Student: The target is the adaptor protein ClpS core domain-containing protein from Emiliania huxleyi.

Target sequence: MADAMPPRARAPTMDATSSARGELCSVLLMDDGFNMREYVARVLMMVCELSESEADRLMMQAHWEYSSVVGTWERPVAQHICDGLKQAGLHAAIQPESAIQTDSDEPS

Starting binder: DRIEVGGKVFYVAQIVLPGSSDEAAEEIDKLKKEAKKHGITIEFYPNELPKGTNVNVMVIPSKGVSEKLAEKYLKKVEKILKEVKSNQ

The two are predicted to dock like this:
Amino acid sequence: MADAMPPRARAPTMDATSSARGELCSVLLMDDGFNMREYVARVLMMVCELSESEADRLMMQAHWEYSSVVGTWERPVAQHICDGLKQAGLHAAIQPESAIQTDSDEPS
Amino acid sequence: DRIEVGGKVFYVAQIVLPGSSDEAAEEIDKLKKEAKKHGITIEFYPNELPKGTNVNVMVIPSKGVSEKLAEKYLKKVEKILKEVKSNQ
């Protein structure tokens, strides 16, 4: 089966595929100027099961780019992870992948 | 606050250090060492406990270690740090 990379390698969904809603959600970490960087990275390791290097990179990306995608999970799991990040004092949100309706041809 | 994600439990708190944290630092160091012997890791951010700052505390029980024990250690940390001003 060729499902090794369906979420990432799939061509942008152009239109009525909004019916695929709710299966996968991205969890976003947003920049917060209040928490120490080391604390943010540690929370990412604990909640998102990220390695230390990945957590540092994603924390710095949120700093540089205002937000970073820390992972993509099925909606119930993504919401649970997002809630854990919020309970630890971080700014986080989920973004359904299927809710993104773009017909733009983004470079890949 | 108690956080449970993916079958793991840990505790977090944010504590504003009211005064000199030097007086609490020895008690905290002893507490961290005692907790480690029971499989409880206590981490501070920042670790230096500077006075007049916000400090995040994370208390992490190892696998098989009581969540209640971890919560007890968090309460001990809070008591030590919040009582600093009253000890002259």

Tutor: All structures and effects here are computed predictions, not measurements.

Student: What does V5T+E43K+N56Q do?

Tutor: It is predicted to bind far worse than the starting design, our reference, and has no reliable pose. In the reference, binder Val5 rests against target Val47 and His80, Glu43 forms a salt bridge with target Arg42, and Asn56 hydrogen-bonds to target Asn35. Lysine could repel that arginine, though any of the replacements may contribute.

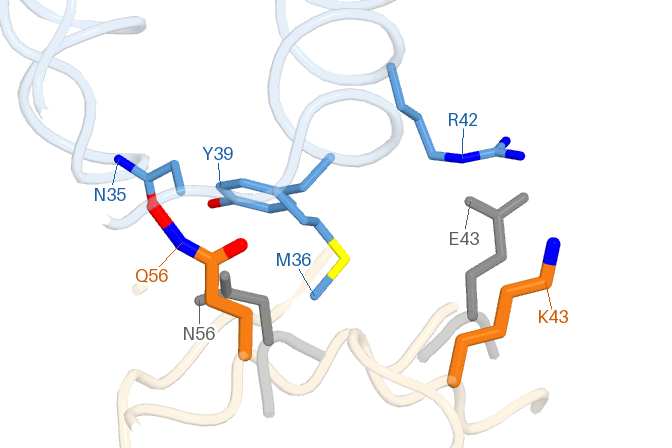
N56Q and E43K near target Asn35, Met36, Tyr39 and Arg42, with old side chains gray, new ones orange and target residues blue. The close-ups each come from a single predicted structure, whose polar contacts are dashed; the text goes by what most predictions agree on, which may be fewer bonds.

Student: And R2N+F10D+Y45W?

Tutor: Predicted binding diminishes sharply, leaving the placement uncertain. Binder Phe10 normally covers target Met46 and Val47, a greasy patch that probably suits aspartate poorly. Tryptophan may also crowd the place where binder Tyr45 meets target Glu38, Tyr39 and Arg42.

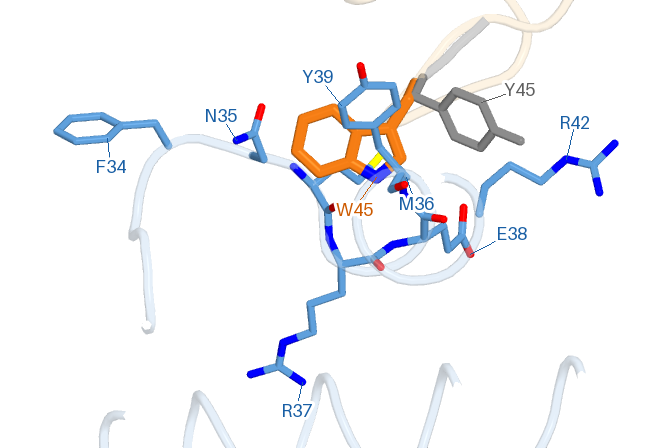
Y45W overlaid on the reference pose, near target Glu38, Tyr39 and Arg42.

Student: How about E4D+Y45I+N56E?

Tutor: This variant is predicted to bind much worse, with no dependable pose. Binder Glu4 bonds to target His80 through the backbone, which aspartate could preserve. I would sooner suspect losing the ring of binder Tyr45, or putting a charge in place of Asn56.

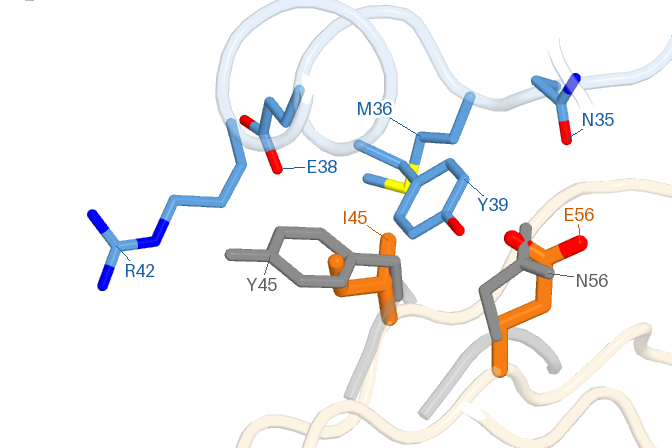
Y45I and N56E overlaid on the reference pose, near target Asn35, Tyr39 and Arg42.

Student: What happens with D1H+N56Y+M58G?

Tutor: It is predicted to bind worse. Binder Tyr56 keeps the hydrogen bond to target Asn35, but Gly58 gives up methionine's packing against target Tyr39, Arg42 and Val43. Binder Lys8 also loses its bond to the target's Met46 backbone. New contacts around target Phe34 and Met36 apparently fail to compensate.

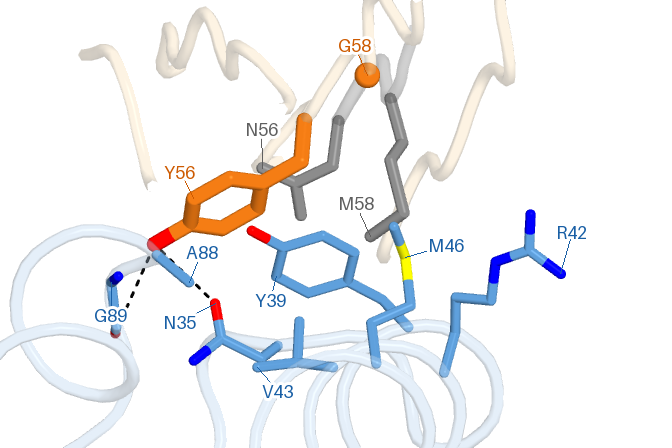
N56Y and M58G near target Asn35, Tyr39, Arg42 and Val43.

Student: And R2K+G64E+N87L?

Tutor: Together they are predicted to diminish binding. Binder position 2 only grazes target Gln87 with either side chain, while the binder's loop position 64 and helix position 87 make no lasting target contact. The contacts don't explain this loss.

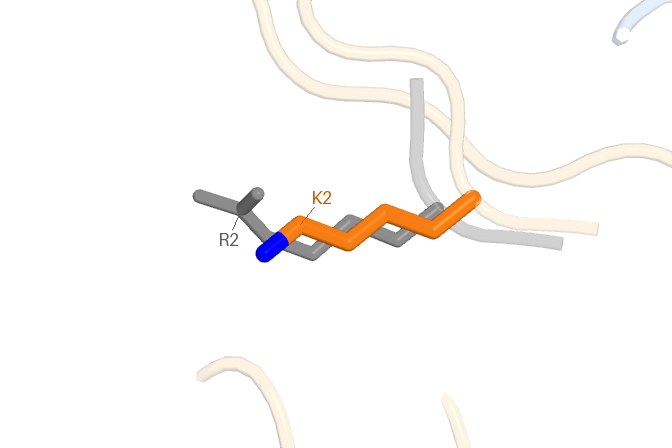
R2K, with no target residue close enough to draw.

Student: What about V12I+E43Q+M58R?

Tutor: Binding is predicted to be far worse, and the pose is unresolved. Glutamine removes the charge that paired binder Glu43 with target Arg42, while arginine puts a positive charge where binder Met58 lay against that same residue. Both plausibly hurt.

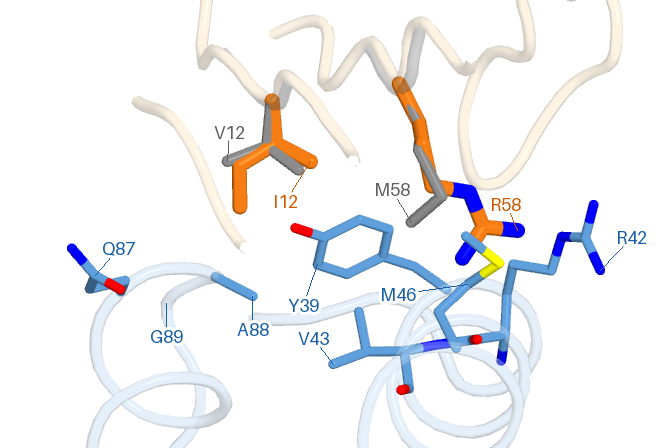
M58R and V12I overlaid on the reference pose, near target Tyr39, Arg42 and Val43.

Student: How does E4V+V5I+E43A fare?

Tutor: It is predicted to diminish binding greatly, without a trustworthy pose. Alanine cannot form the salt bridge to target Arg42. Isoleucine might also fit poorly where binder Val5 meets target Val47 and His80, but these effects can't be separated.

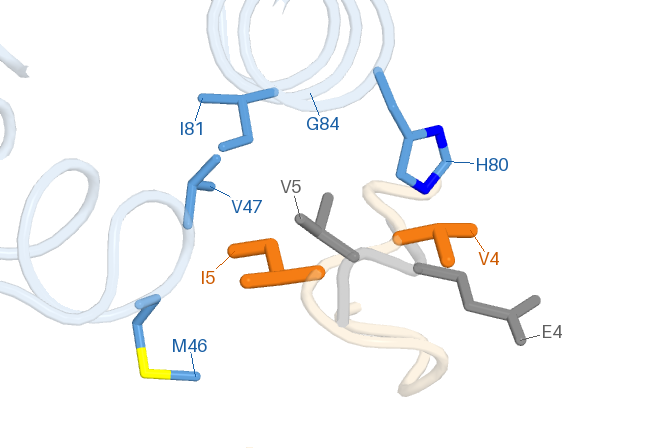
V5I and E4V overlaid on the reference pose, near target Val47 and His80.

Student: And R2Y+V12W+M58F?

Tutor: The prediction is much worse binding and no settled pose. Binder Val12 only brushes target Tyr39, Gln87 and Ala88, and flexible Met58 also lies against Tyr39. Rigid rings at both binder positions may overfill that space.

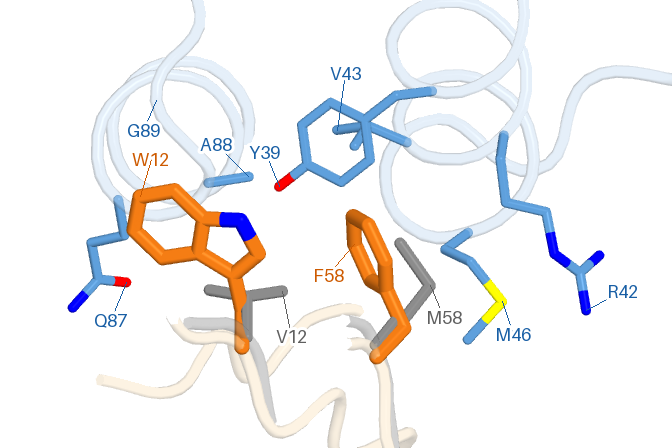
M58F and V12W overlaid on the reference pose, near target Tyr39, Val43 and Ala88.

Student: What does I3K+V5I+I60E give?

Tutor: A variant predicted to bind far worse, with no credible placement. Binder Ile3 had rested on target Gln87 and Ala88, and Ile60 on target Met46. Burying charges in place of these hydrophobic side chains is probably costly.

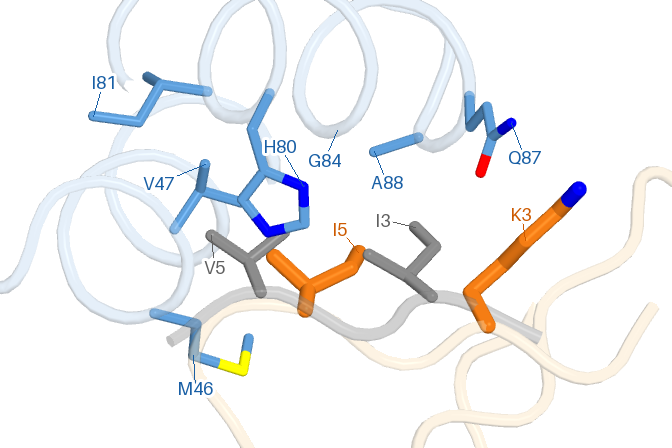
V5I and I3K near target Val47, His80, Gln87 and Ala88.

Student: How about I3G+V12A+I60V?

Tutor: These replacements are predicted to diminish binding. All shrink the side chain: binder Gly3 now just skims target Gln87, Ala12 target Tyr39, and Val60 target Met46. Binder Lys8 loses its bond to the target's Met46 backbone too. Despite gains elsewhere, such as binder Phe10 reaching target Ala88, thinner packing seems to dominate.

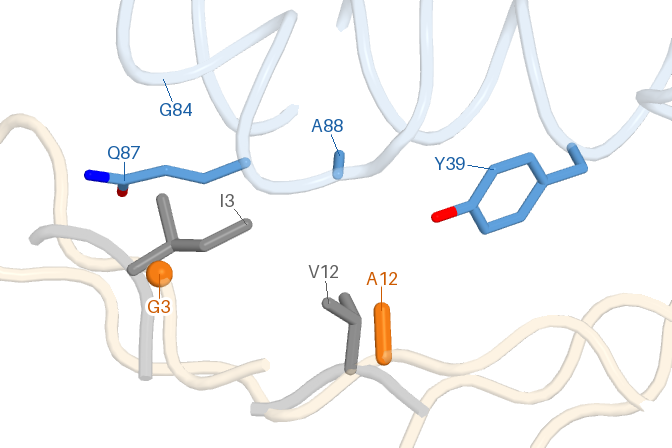
I3G and V12A near target Tyr39, Gln87 and Ala88.

Student: And I3L+Y45V+N56H?

Tutor: It is predicted to bind much worse, and its pose is unreliable. Binder Tyr45 and Asn56 both lean on target Tyr39 in the reference. Valine probably lacks the tyrosine's reach, and histidine may not reproduce the bond to target Asn35.

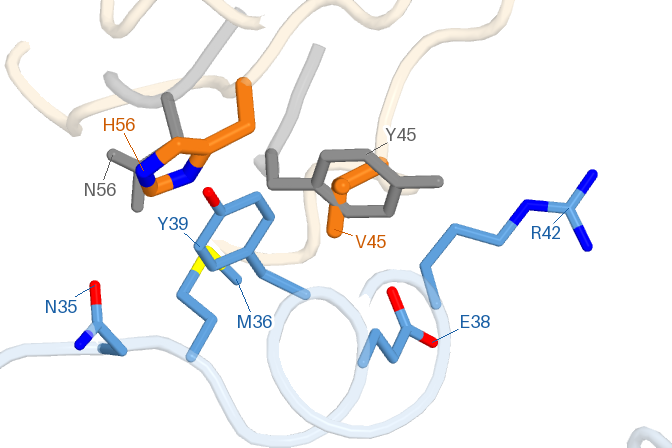
Y45V and N56H near target Asn35, Glu38, Tyr39 and Arg42.

Student: What about F10Y+E43W+N56F?

Tutor: Predicted binding diminishes steeply, with no convincing pose. Tryptophan cannot form a salt bridge with target Arg42, and phenylalanine's side chain cannot hydrogen-bond to target Asn35. Binder Tyr10 also adds a hydroxyl where the contacts were nonpolar.

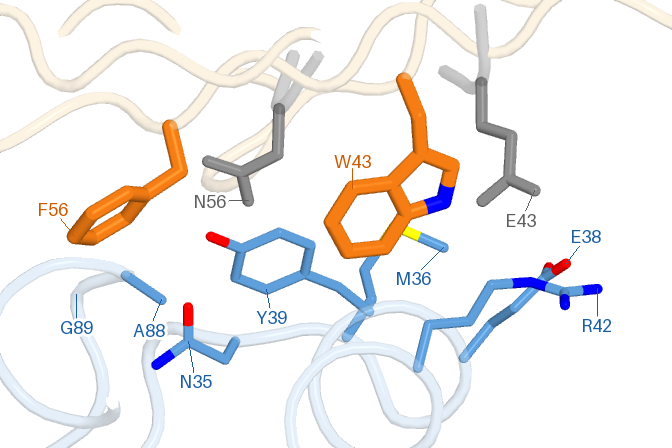
N56F and E43W near target Asn35, Tyr39 and Arg42.

Student: And R2W+I3S+E43D?

Tutor: This one is predicted to bind worse. Binder Trp2 gains packing against target Val47, Gly84 and Gln87, but Ser3 and Asp43 lose steady contact, and the backbone hydrogen bonds to target His80 and Met46 disappear. Aspartate keeps the charge yet may be too short to reach target Arg42.

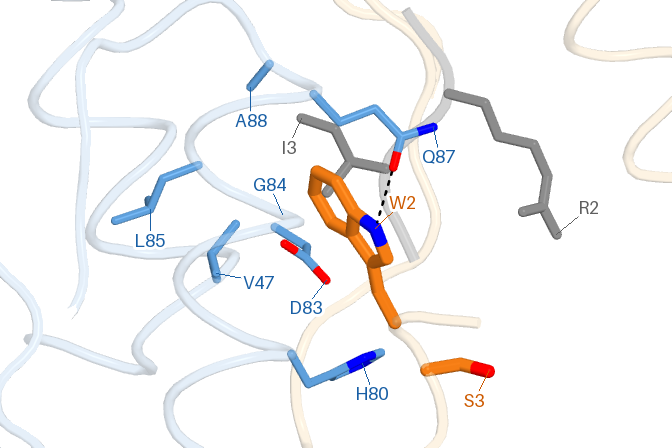
R2W and I3S near target Val47, Gly84 and Gln87, with the old binder overlaid on the new pose.

Student: How does K8T+F10M+P46Q fare?

Tutor: It is predicted to boost binding and becomes the reference. Binder Thr8 loses lysine's salt bridge to target Glu49, but keeps the bond to the target's Met46 backbone and packs against that residue. Binder Met10 holds target Met46 but loses Val47, and binder Gln46 only grazes target Met36.

The gain may lie nearby: binder Tyr45 now contacts target Met36, and binder Asn47 hydrogen-bonds to the backbone of target Gly33 and Phe34. Removing proline could let their strand settle against this loop, though no variant isolates that.

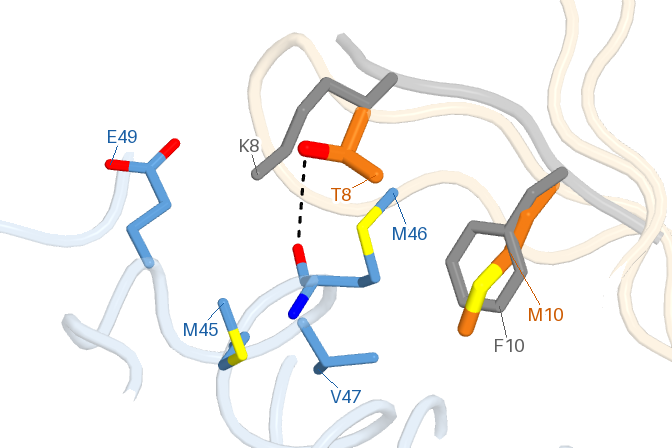
K8T and F10M near target Met46, Val47 and Glu49.

Student: What does T8R+E26K+N54Q do?

Tutor: It is predicted to leave binding about the same, so the reference stays. Binder Arg8 bonds to the backbone of target Met45 instead of Met46, and helix position 26 stays out of contact. Binder Gln54 still touches target Phe34 but loses asparagine's hydrogen bonds to Phe34 and Asn35, while binder Asn47 loses its bond to target Gly33. The contacts don't show what offsets these losses.

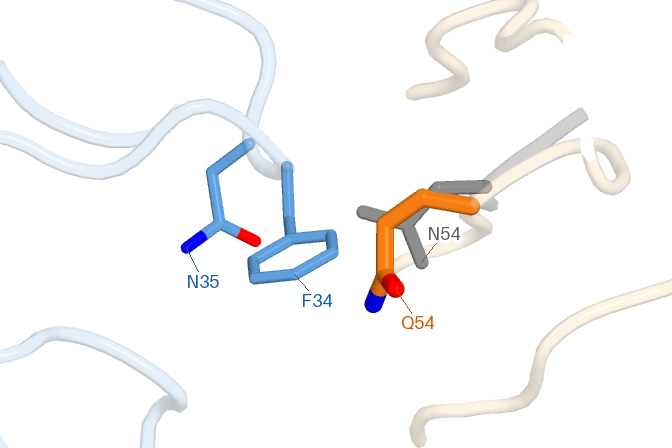
N54Q near target Phe34 and Asn35.

Student: And V12G+E43R+L49A?

Tutor: The variant is predicted to bind far worse, its placement in doubt. Binder Arg43 would face target Arg42 with a like charge, and alanine trims binder Leu49, which lay against target Phe34. Glycine at binder position 12 may also loosen its strand.

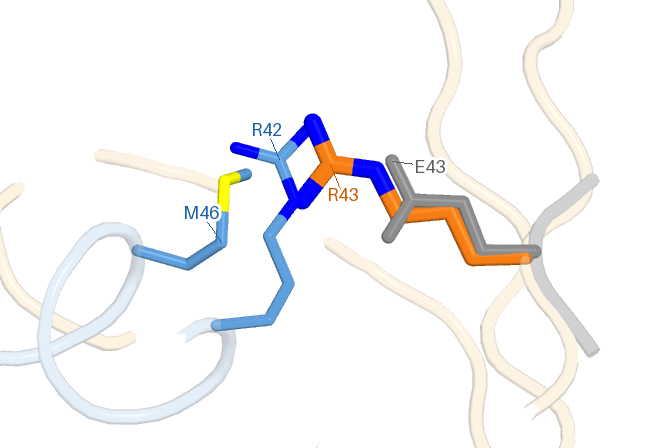
E43R overlaid on the reference pose, near target Arg42 and Met46.

Student: How about T8R+M10F+H38Y?

Tutor: It is predicted to bind better and becomes the reference. Binder Phe10 again covers target Val47 as well as Met46, suggesting that the ring fills this patch better than methionine. Binder Arg8 packs against target Met46 without threonine's hydrogen bond, and binder Asn56 gains a bond to target Asn35. Binder Tyr38, in a helix, makes no steady target contact. No single replacement can take the credit.

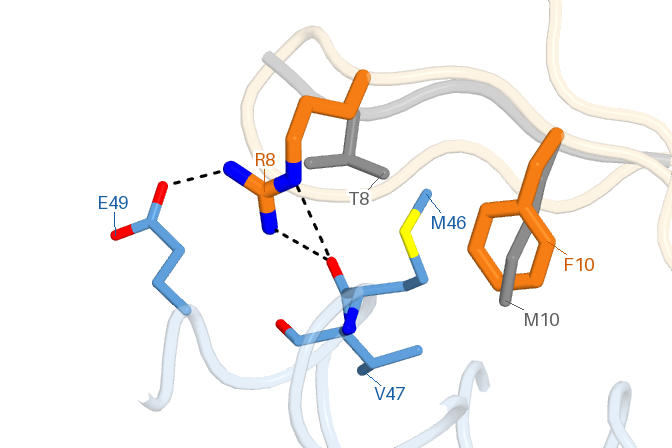
T8R and M10F near target Met46, Val47 and Glu49.

Student: What about E4R+N54R+N56G?

Tutor: They are predicted to diminish binding substantially. Binder Arg4 keeps the backbone bond to target His80. However, binder Arg54 trades its hydrogen bonds to target Phe34 and Asn35 for packing against Met36, and binder Gly56 loses target Asn35 and Tyr39. Binder Val16, Tyr45 and Asn47 shed contacts with the same target loop, suggesting that the asparagines helped hold it.

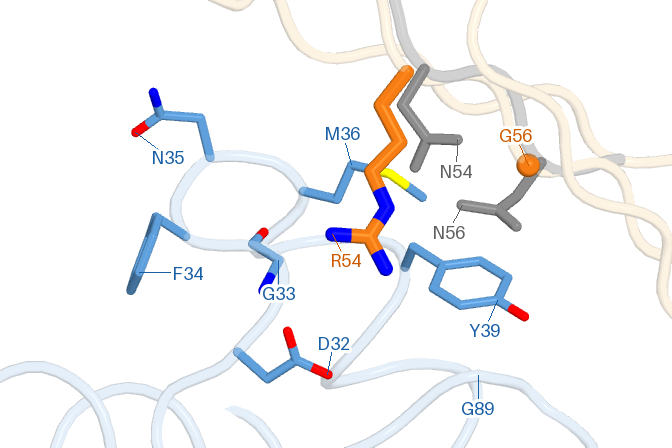
N54R and N56G near target Phe34, Asn35, Met36 and Tyr39.

Student: And D1N+N47V+N54M?

Tutor: Much worse binding is predicted, with no reliable pose. Binder Asp1 hardly reaches the target, whereas Asn47 and Asn54 hydrogen-bond to the target loop from Gly33 to Asn35. Valine and methionine lack their amide groups, which probably matters more.

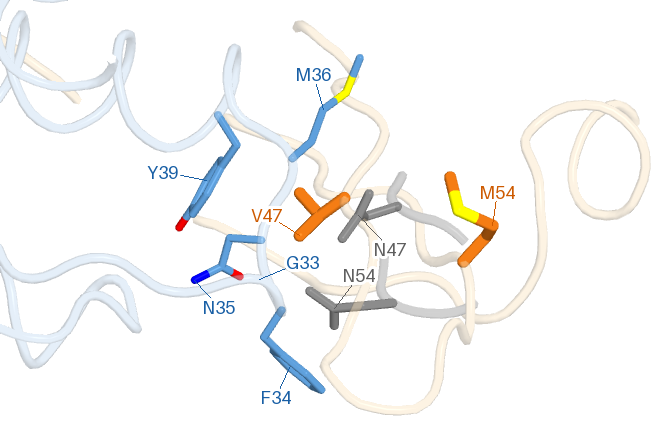
N47V and N54M overlaid on the reference pose, near target Gly33, Phe34 and Asn35.

Student: Which design is best overall?

Tutor: The one carrying K8R+H38Y+P46Q, with Phe10 restored. It is predicted to bind far better than the start, with a confidently modelled interface.

Final binder: DRIEVGGRVFYVAQIVLPGSSDEAAEEIDKLKKEAKKYGITIEFYQNELPKGTNVNVMVIPSKGVSEKLAEKYLKKVEKILKEVKSNQ

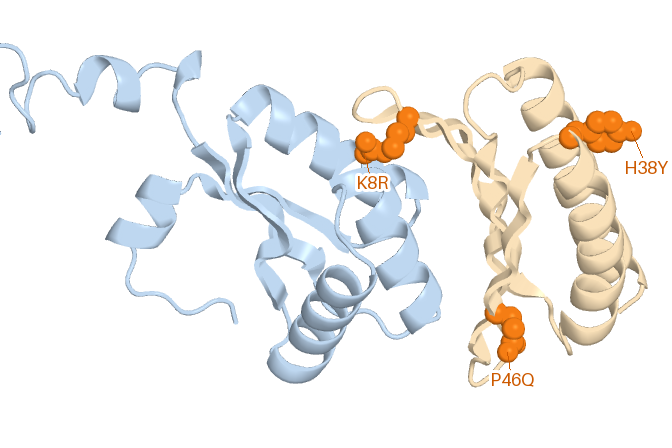
The final complex, with the target pale blue, the binder pale orange and side chains differing from the start as orange spheres.

Student: What does this target want from a binder?

Tutor: The predictions favor strands that lay hydrophobic side chains against the target's helices: binder Ile3 on target Gln87 and Ala88, Val5 on Val47 and His80, Phe10 on Met46 and Val47, and Ile60 on Met46. They favor aromatic Tyr45 and flexible Met58 on the binder against target Tyr39 and Arg42, with binder Glu43 supplying a long acidic partner for that arginine.

At the target's Gly33 to Met36 loop, they favor hydrogen-bonding amides at binder positions 47, 54 and 56, with binder Val16 and Leu49 against target Phe34. Glutamine rather than proline at binder position 46 accompanies this closer fit, and position 8 accepts lysine, threonine or arginine.

Because replacements came in groups, individual roles remain inferences. The patterns to avoid are charges on the hydrophobic patches, positive charge facing target Arg42, shrunken packing residues, bulky rings at binder positions 12 and 58 together, and stripping hydrogen bonds from the target loop.